# Swapping side chains in a minibinder against an ascorbate-specific EIIA protein

This site poses a problem of mixed chemistry: hydrophobic side chains lie among histidines, charged residues and exposed backbone. A binder must cover the greasy surface while replacing the hydrogen bonds that polar groups lose with water. The target was the ascorbate-specific PTS system EIIA component from Bacillota, and the binder a 93-residue miniprotein that engaged it with two helices. All structures and binding effects here are a model's predictions, not measurements.

Target sequence: MLEELVNTEDIELGLQTNDWEDAIRKSSRRLLEKGAIEQRYVESMIDVVKETGPYFVLGNHIALAHTRPENGATKLGMSFTTLNPPIEFGSENFDPIKLIITFSATDSKAHLLVMSELASILSDEEILEELFRSKTEEAFLSTLINALDE

Starting binder: MEEREERRNREEFEAALAILRIIIGRAEEAIEEGLDINPENFRKSVRFYLIDVYDHAEISDEEYKELLKEFEEEVDKVVRIYRIYEAKRRRRQ

Backbone model:
Amino acid sequence: MLEELVNTEDIELGLQTNDWEDAIRKSSRRLLEKGAIEQRYVESMIDVVKETGPYFVLGNHIALAHTRPENGATKLGMSFTTLNPPIEFGSENFDPIKLIITFSATDSKAHLLVMSELASILSDEEILEELFRSKTEEAFLSTLINALDE
Amino acid sequence: MEEREERRNREEFEAALAILRIIIGRAEEAIEEGLDINPENFRKSVRFYLIDVYDHAEISDEEYKELLKEFEEEVDKVVRIYRIYEAKRRRRQ
Repeated sequence: MLEELVNTEDIELGLQTNDWEDAIRKSSRRLLEKGAIEQRYVESMIDVVKETGPYFVLGNHIALAHTRPENGATKLGMSFTTLNPPIEFGSENFDPIKLIITFSATDSKAHLLVMSELASILSDEEILEELFRSKTEEAFLSTLINALDE
Repeated sequence: MEEREERRNREEFEAALAILRIIIGRAEEAIEEGLDINPENFRKSVRFYLIDVYDHAEISDEEYKELLKEFEEEVDKVVRIYRIYEAKRRRRQ
């Protein structure tokens, strides 16, 4: 699934941002430009974080930025954004966030499959370290694809 | 045909539940390393991802309630261990 969904244009390394809200907005630009999400999807994520805290953090300095599809997902999309500097989201030991994975899906099968594939990648500390060390989008993508071949 | 589709959906759902185990495992690792966690945020994240995965699954409300109870019990266990650790650290201060 991921290898068909993500290419180097969906990867942005070393994004500079001002705070967690700016990080969500800037990391969402790829999916907005592709028409995979509407602006209200981005606003929904920000509103929930303001109200309840950083609900989508996974630990190991990673956030999986998404919300309910009815809040503005229009097609399947995924992007990967590393932050430089990393940004505080208020999640204590899971801060600062180094990687935002932005995700949208309108199909339940794709949603579940992406979650399971991400779980495989995110459970491997060596893969995560390699992703964080990537200097080019091509290297980052290669690491993701190789991790799924297992 | 519907039964085969439901079986595939269930298998995909069960594989997706691994995301919750990652969150729980990372909280446990943080406690083992002597780090603080935020128990409320931890519980919220587990609940969020369980609902997120459930909304896309063809499982019964009864099965969801059983899974919620199981994950809430795991969260309670981790939070209890954290509270004990936190209390011991304060006494040594």

Each mutant was made from, and compared with, the best design so far, called the parent. Swaps always refer to binder residues.

## Ile23 to Trp, Ala30 to Asn, Tyr49 to Leu

On helix 1, Ile23 touched target Leu58, and Ala30 touched target Asn93. On helix 2, Tyr49 lay against target Phe56, Leu58 and His66, hydrogen-bonding to the Phe56 backbone. The predicted effect was strongly negative, with no reliable placement of the binder. Leucine cannot make that bond, and tryptophan may have been too bulky.

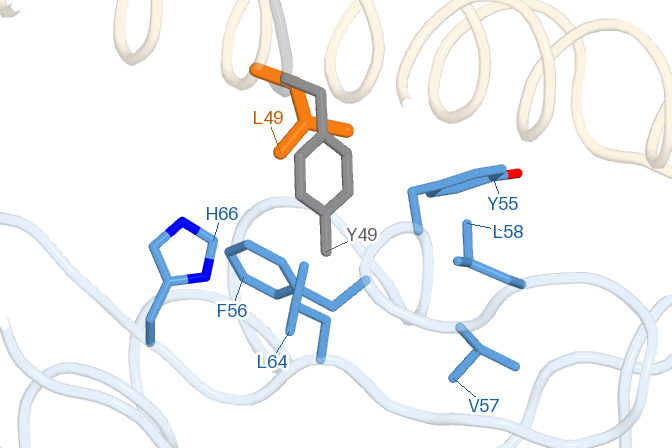
Tyr49 to Leu near target Phe56, Leu58 and His66, with the old side chain gray, the new orange and target residues blue. The close-ups each come from a single predicted structure, whose polar contacts are dashed; the text goes by what most predictions agree on, which may be fewer bonds.

## Phe13 to Leu, Ile19 to Phe, Ile22 to Val

Along helix 1, Phe13 grazed target Leu112, Ile19 met target Leu58 and Ala119, and Ile22 met target Ala119, Leu122 and Ser123. These swaps were expected to hurt badly. No convincing complex emerged; perhaps a rigid ring fitted poorly at position 19.

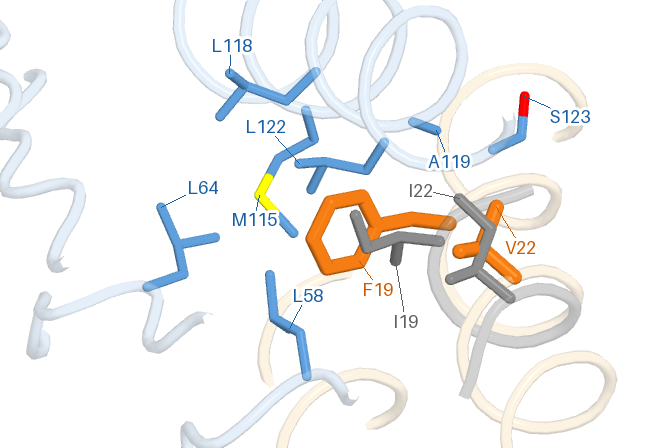
Ile19 to Phe and Ile22 to Val near target Leu58, Ala119 and Leu122.

## Ile37 to Tyr, Asp52 to Leu

Loop residue Ile37 brushed target Glu92 and Asn93, while Asp52 on helix 2 hydrogen-bonded to target His66 and His111. Predicted affinity fell sharply, and the binder's position became uncertain. Leucine would leave both histidines without their polar partner, a plausible cause.

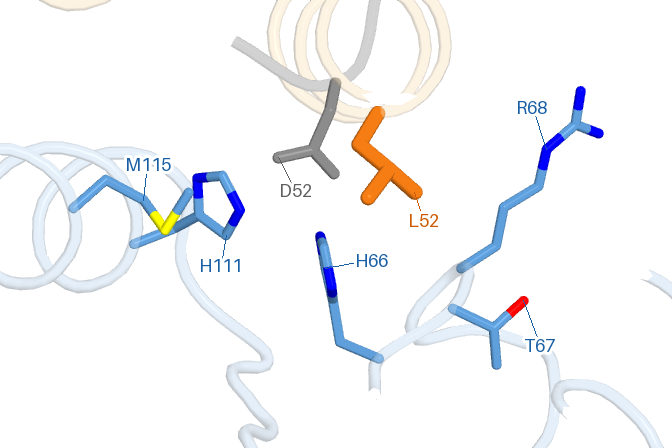
Asp52 to Leu near target His66 and His111.

## Ala15 to Arg, Ala18 to Pro, Tyr49 to Lys

The helix 1 alanines lightly touched target Ser116 and Ala119, respectively, and Tyr49 bonded to the target's Phe56 backbone. The modelled interface deteriorated severely, leaving no trustworthy arrangement. Proline can break a helix, and lysine replaces a ring with a charge; either might have been responsible.

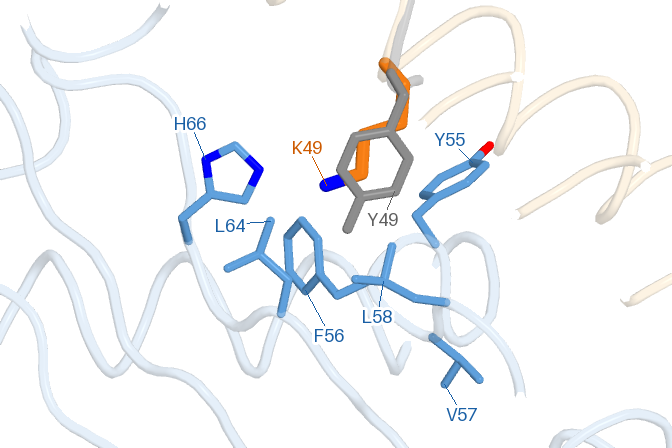
Tyr49 to Lys near target Phe56, Leu58 and Leu64.

## Arg26 to Asn

From helix 1, Arg26 hydrogen-bonded to the target backbone at Leu58, Gly59 and Leu122, also touching target Asn60 and Phe94. This swap was expected to help, and the mutant became the parent. Asn26 kept only the Leu58 bond and contact with Gly59. Contacts alone did not explain the gain, though a short, neutral side chain may cost less to immobilize and strip of water.

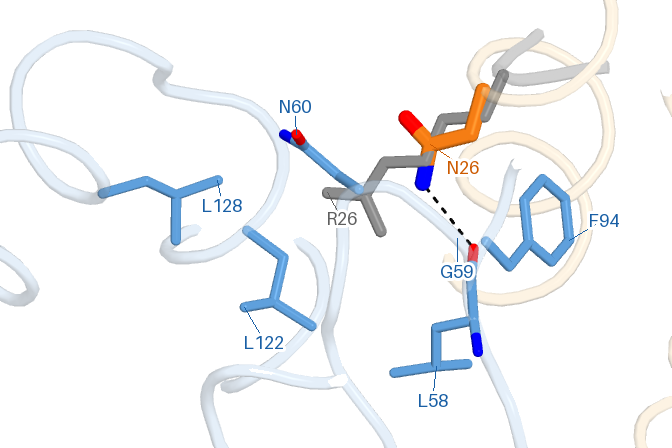
Arg26 to Asn near target Leu58, Gly59 and Leu122.

## Asp52 to Glu

Asp52 bridged target His66 and His111. Lengthening it by one carbon was expected to reduce affinity greatly. Glu52 kept both bonds and reached target Met115, but binder Glu12 lost target Leu112, and Ile19 lost target Leu58. Accommodating the extra length probably disturbed helix 1, even though the charge was unchanged.

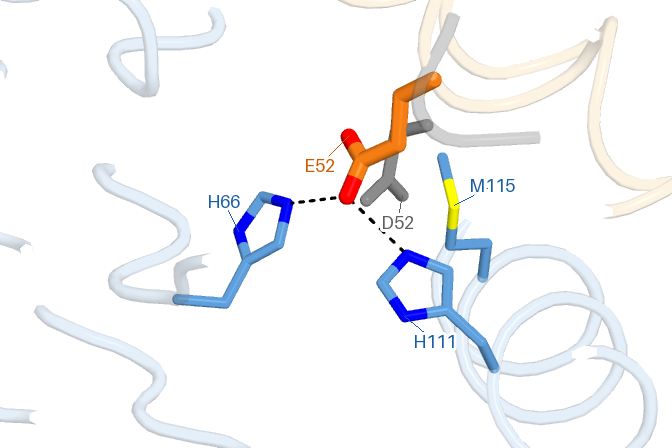
Asp52 to Glu near target His66, His111 and Met115.

## Ile19 to Met, His56 to Tyr

Ile19 touched target Leu58 and Ala119; His56, on helix 2, hydrogen-bonded to target Ser108 and His111. The predicted effect was strongly negative. Met19 added target Met115, Leu118 and Leu122, while Tyr56 reached target Pro69 but made neither hydrogen bond. The added packing apparently could not offset the polar losses.

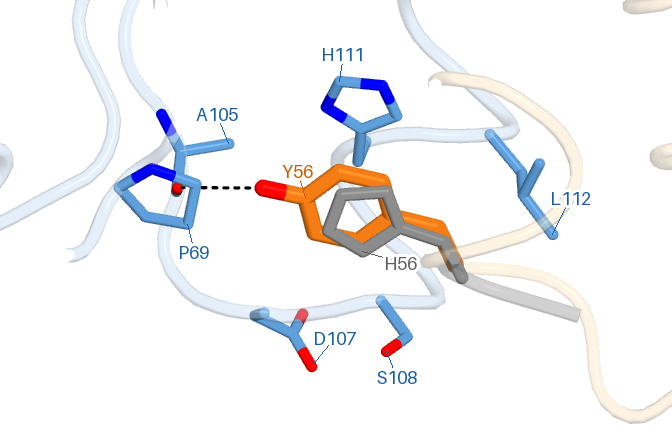
His56 to Tyr near target Pro69, Ser108 and His111.

## Arg8 to Glu, Ala15 to Gly, His56 to Asn

Arg8 on helix 1 sat near target Lys109, another positive charge. Ala15 grazed target Ser116, and His56 bonded to target Ser108 and His111. The modelled interface improved, and all three swaps were carried forward. Glu8 formed a salt bridge with Lys109, Gly15 made little contact, and Asn56 kept the Ser108 bond. Turning repulsion into attraction may have contributed, but no swap was tested alone.

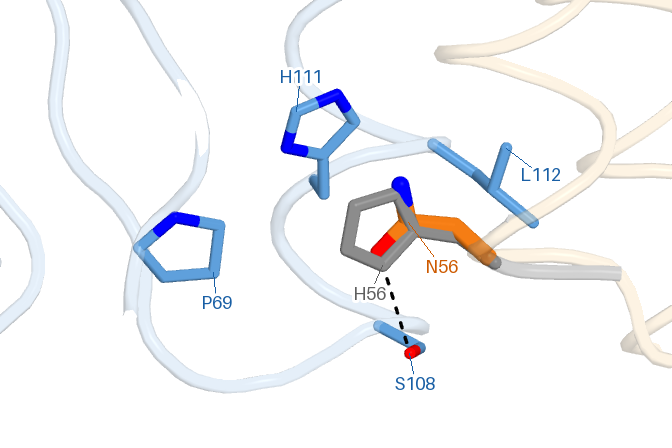
His56 to Asn near target Ser108, His111 and Leu112.

## Ile22 to Val, Ile37 to Thr, Lys44 to Ser

Ile22 met target Ala119, Leu122 and Ser123, Ile37 touched target Asn93, and Lys44 on helix 2 bonded to the target's Thr52 backbone. Predicted affinity hardly changed, so the parent stayed. Val22 kept the same neighbors, Thr37 hydrogen-bonded to Asn93, and Ser44 traded the backbone bond for contact with target Tyr55. Gains and losses may have cancelled.

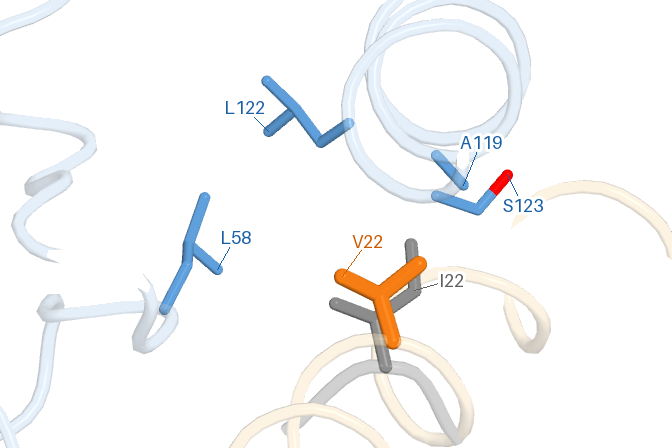
Ile22 to Val near target Ala119, Leu122 and Ser123.

## Ile23 to Ala, Tyr49 to Phe, Asn56 to Thr

Ile23 touched target Leu58, Tyr49 now bonded to the target backbone at Phe56 and Leu64, and Asn56 bonded to target Ser108. This combination was expected to hurt greatly, and the binder could not be placed with confidence. Losing tyrosine's hydroxyl, thinning the Leu58 contact or putting branched threonine in a helix could each have mattered.

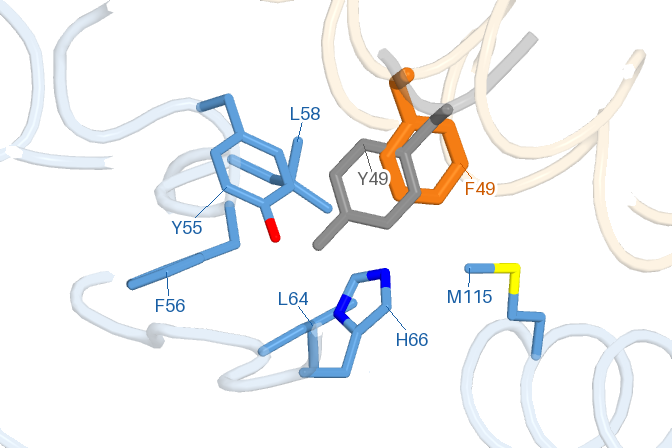
Tyr49 to Phe near target Phe56, Leu58 and Leu64.

## Asn38 to Lys, Ser45 to Tyr, Asp52 to Val

Loop residue Asn38 touched target Glu92, Ser45 on helix 2 bonded to the target's Tyr55 backbone, and Asp52 held target His66 and His111. Predicted affinity dropped steeply, without a dependable complex to inspect. Valine cannot hydrogen-bond to the histidines, and tyrosine may have crowded the target loop.

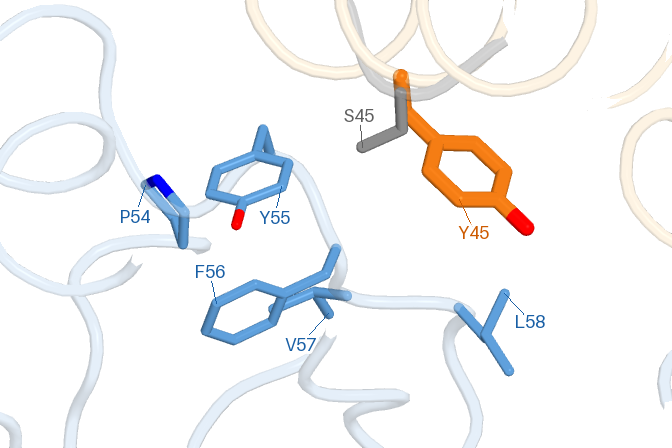
Ser45 to Tyr, laid onto the parent's pose, near target Tyr55 and Phe56.

## Asn26 to Glu, Glu29 to Arg, Asn56 to Gln

Asn26 bonded to the target's Leu58 backbone, Glu29 on helix 1 faced like-charged target Glu125, and Asn56 bonded to target Ser108. The modelled interface deteriorated greatly. Arg29 gained a salt bridge with Glu125 and Gln56 kept its partners, but Glu26 lost the backbone bond, and binder Ala30 and Ile37 left target Asn93. A carboxylate against that loop may have cost more than the bridge returned.

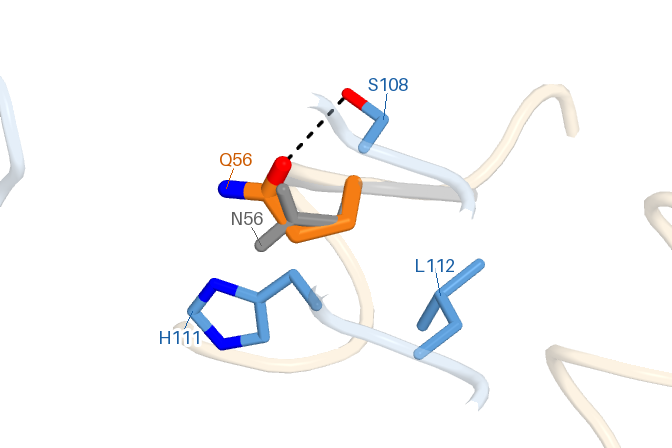
Asn56 to Gln near target Ser108, His111 and Leu112.

## Asn26 to Ser

Asn26 touched target Gly59 and Phe94 and bonded to the Leu58 backbone. The predicted effect was neutral, and the parent was retained. Ser26 kept the packing without the bond, while Ile19 regained target Leu58. That bond therefore seemed dispensable with a small, neutral residue here.

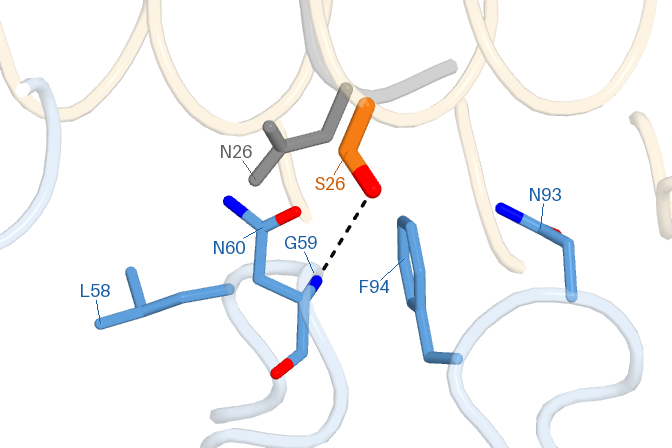
Asn26 to Ser near target Leu58, Gly59 and Phe94.

## Ala27 to Trp

Ala27 on helix 1 only skimmed target Phe94. The swap was expected to reduce affinity. Trp27 rested against Phe94, and some contacts formed elsewhere, but Ile19 lost target Met115, and Ala30 and Ile37 lost target Asn93. The large ring may have shifted the binder into a poorer fit.

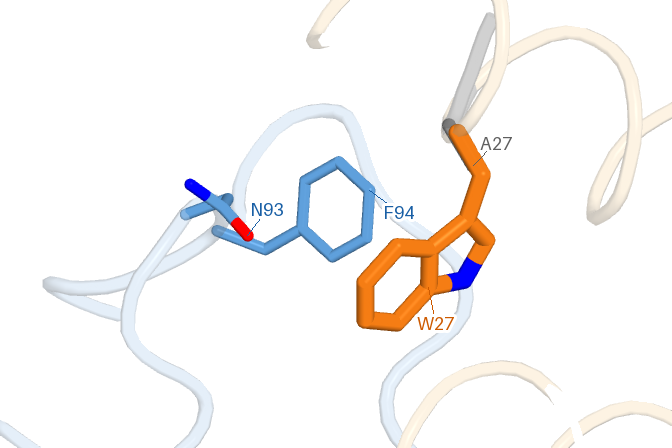
Ala27 to Trp near target Asn93 and Phe94.

## Ile19 to Met, Ile22 to Leu

Ile19 touched target Met115 and Ala119; Ile22 touched target Ala119, Leu122 and Ser123. The pair was expected to enhance affinity and was carried forward. Met19 spanned target Leu58, Met115, Leu118 and Ala119, Leu22 kept Leu122 and Ser123, and binder Glu12 gained a salt bridge with target Lys109. Flexible methionine probably suited this hydrophobic patch, which suggests that Tyr56 was the liability in the earlier Met19 mutant.

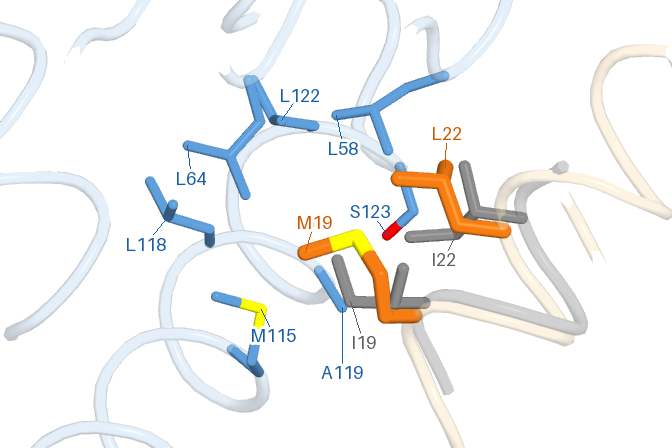
Ile19 to Met and Ile22 to Leu near target Leu58, Met115 and Leu122.

## Ile23 to Val, Tyr49 to Trp, Asp52 to Glu

Ile23 met target Leu58, Tyr49 bonded to the target's Phe56 backbone, and Asp52 bridged target His66 and His111. The predicted effect was heavily negative. Val23 and Glu52 kept those partners, while Trp49 reached target Met115 but lost the backbone bond. Binder Lys44 also lost its bond to target Thr52. Glu52, already unfavorable alone, was a likely contributor.

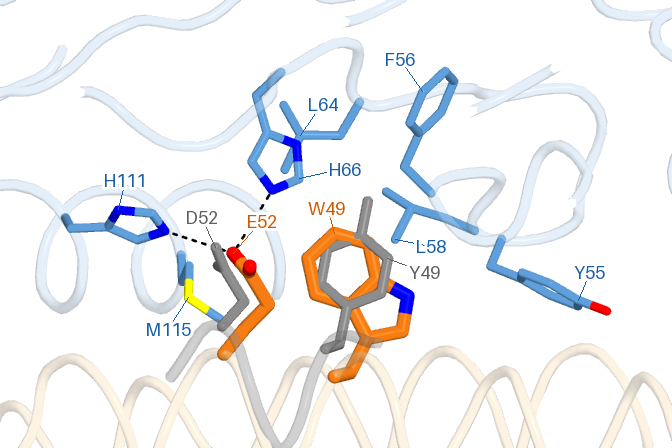
Tyr49 to Trp and Asp52 to Glu near target Phe56, His66 and His111.

## Phe48 to Met, Asn56 to Tyr

Phe48 on helix 2 nestled among target Tyr55, Phe56 and His66, and Asn56 now bonded to target Ser108 and His111. The modelled interface deteriorated sharply. Met48 retained only Tyr55, and Tyr56 replaced both bonds with a backbone hydrogen bond to Ser108. Lost aromatic packing and poorer polar pairing may both have counted.

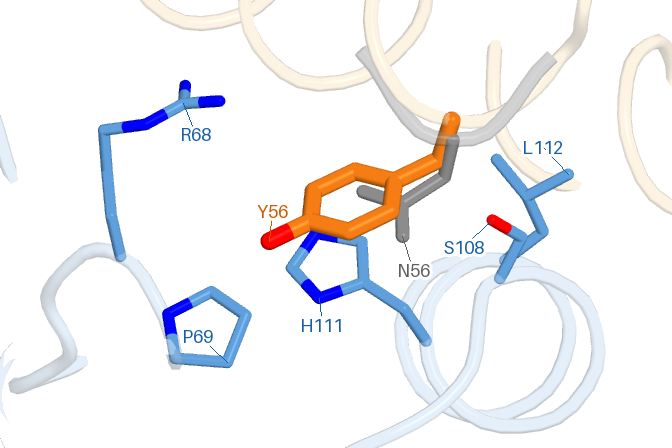
Asn56 to Tyr near target Pro69, Ser108 and His111.

## The final design and what this target wants

The best design carried Arg8 to Glu, Ala15 to Gly, Ile19 to Met, Ile22 to Leu, Arg26 to Asn and His56 to Asn. Its interface was confidently modelled and predicted to be far better than the starting one.

Final binder: MEEREERENREEFEGALAMLRLIIGNAEEAIEEGLDINPENFRKSVRFYLIDVYDNAEISDEEYKELLKEFEEEVDKVVRIYRIYEAKRRRRQ

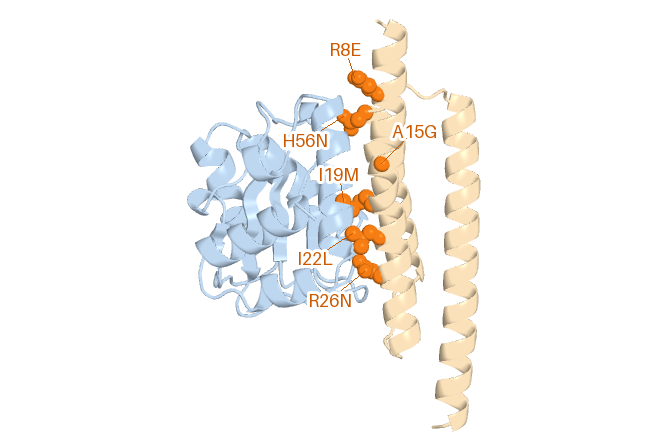
The final complex, with the target pale blue, the binder pale orange and changed side chains as orange spheres.

On binder helix 1, the predictions favored aliphatic side chains, Met19, Leu22 and Ile23, over the target patch around Leu58, Met115 and Leu122. They preferred small, neutral Asn or Ser at position 26, and possibly acidic residues near target Lys109.

On helix 2, they favored aromatic Phe48 and Tyr49 against target Phe56 and His66, with the tyrosine bonding to backbone. Short Asp52 suited the target's two histidines, and compact, polar Asn56 suited target Ser108 and His111.

The predictions argued most directly against lengthening Asp52, placing tryptophan at 27 or keeping arginine at 26. Every mutant that altered Ile23, Phe48 or Tyr49, or put tyrosine at binder position 56, also fared far worse, although those swaps always came with others.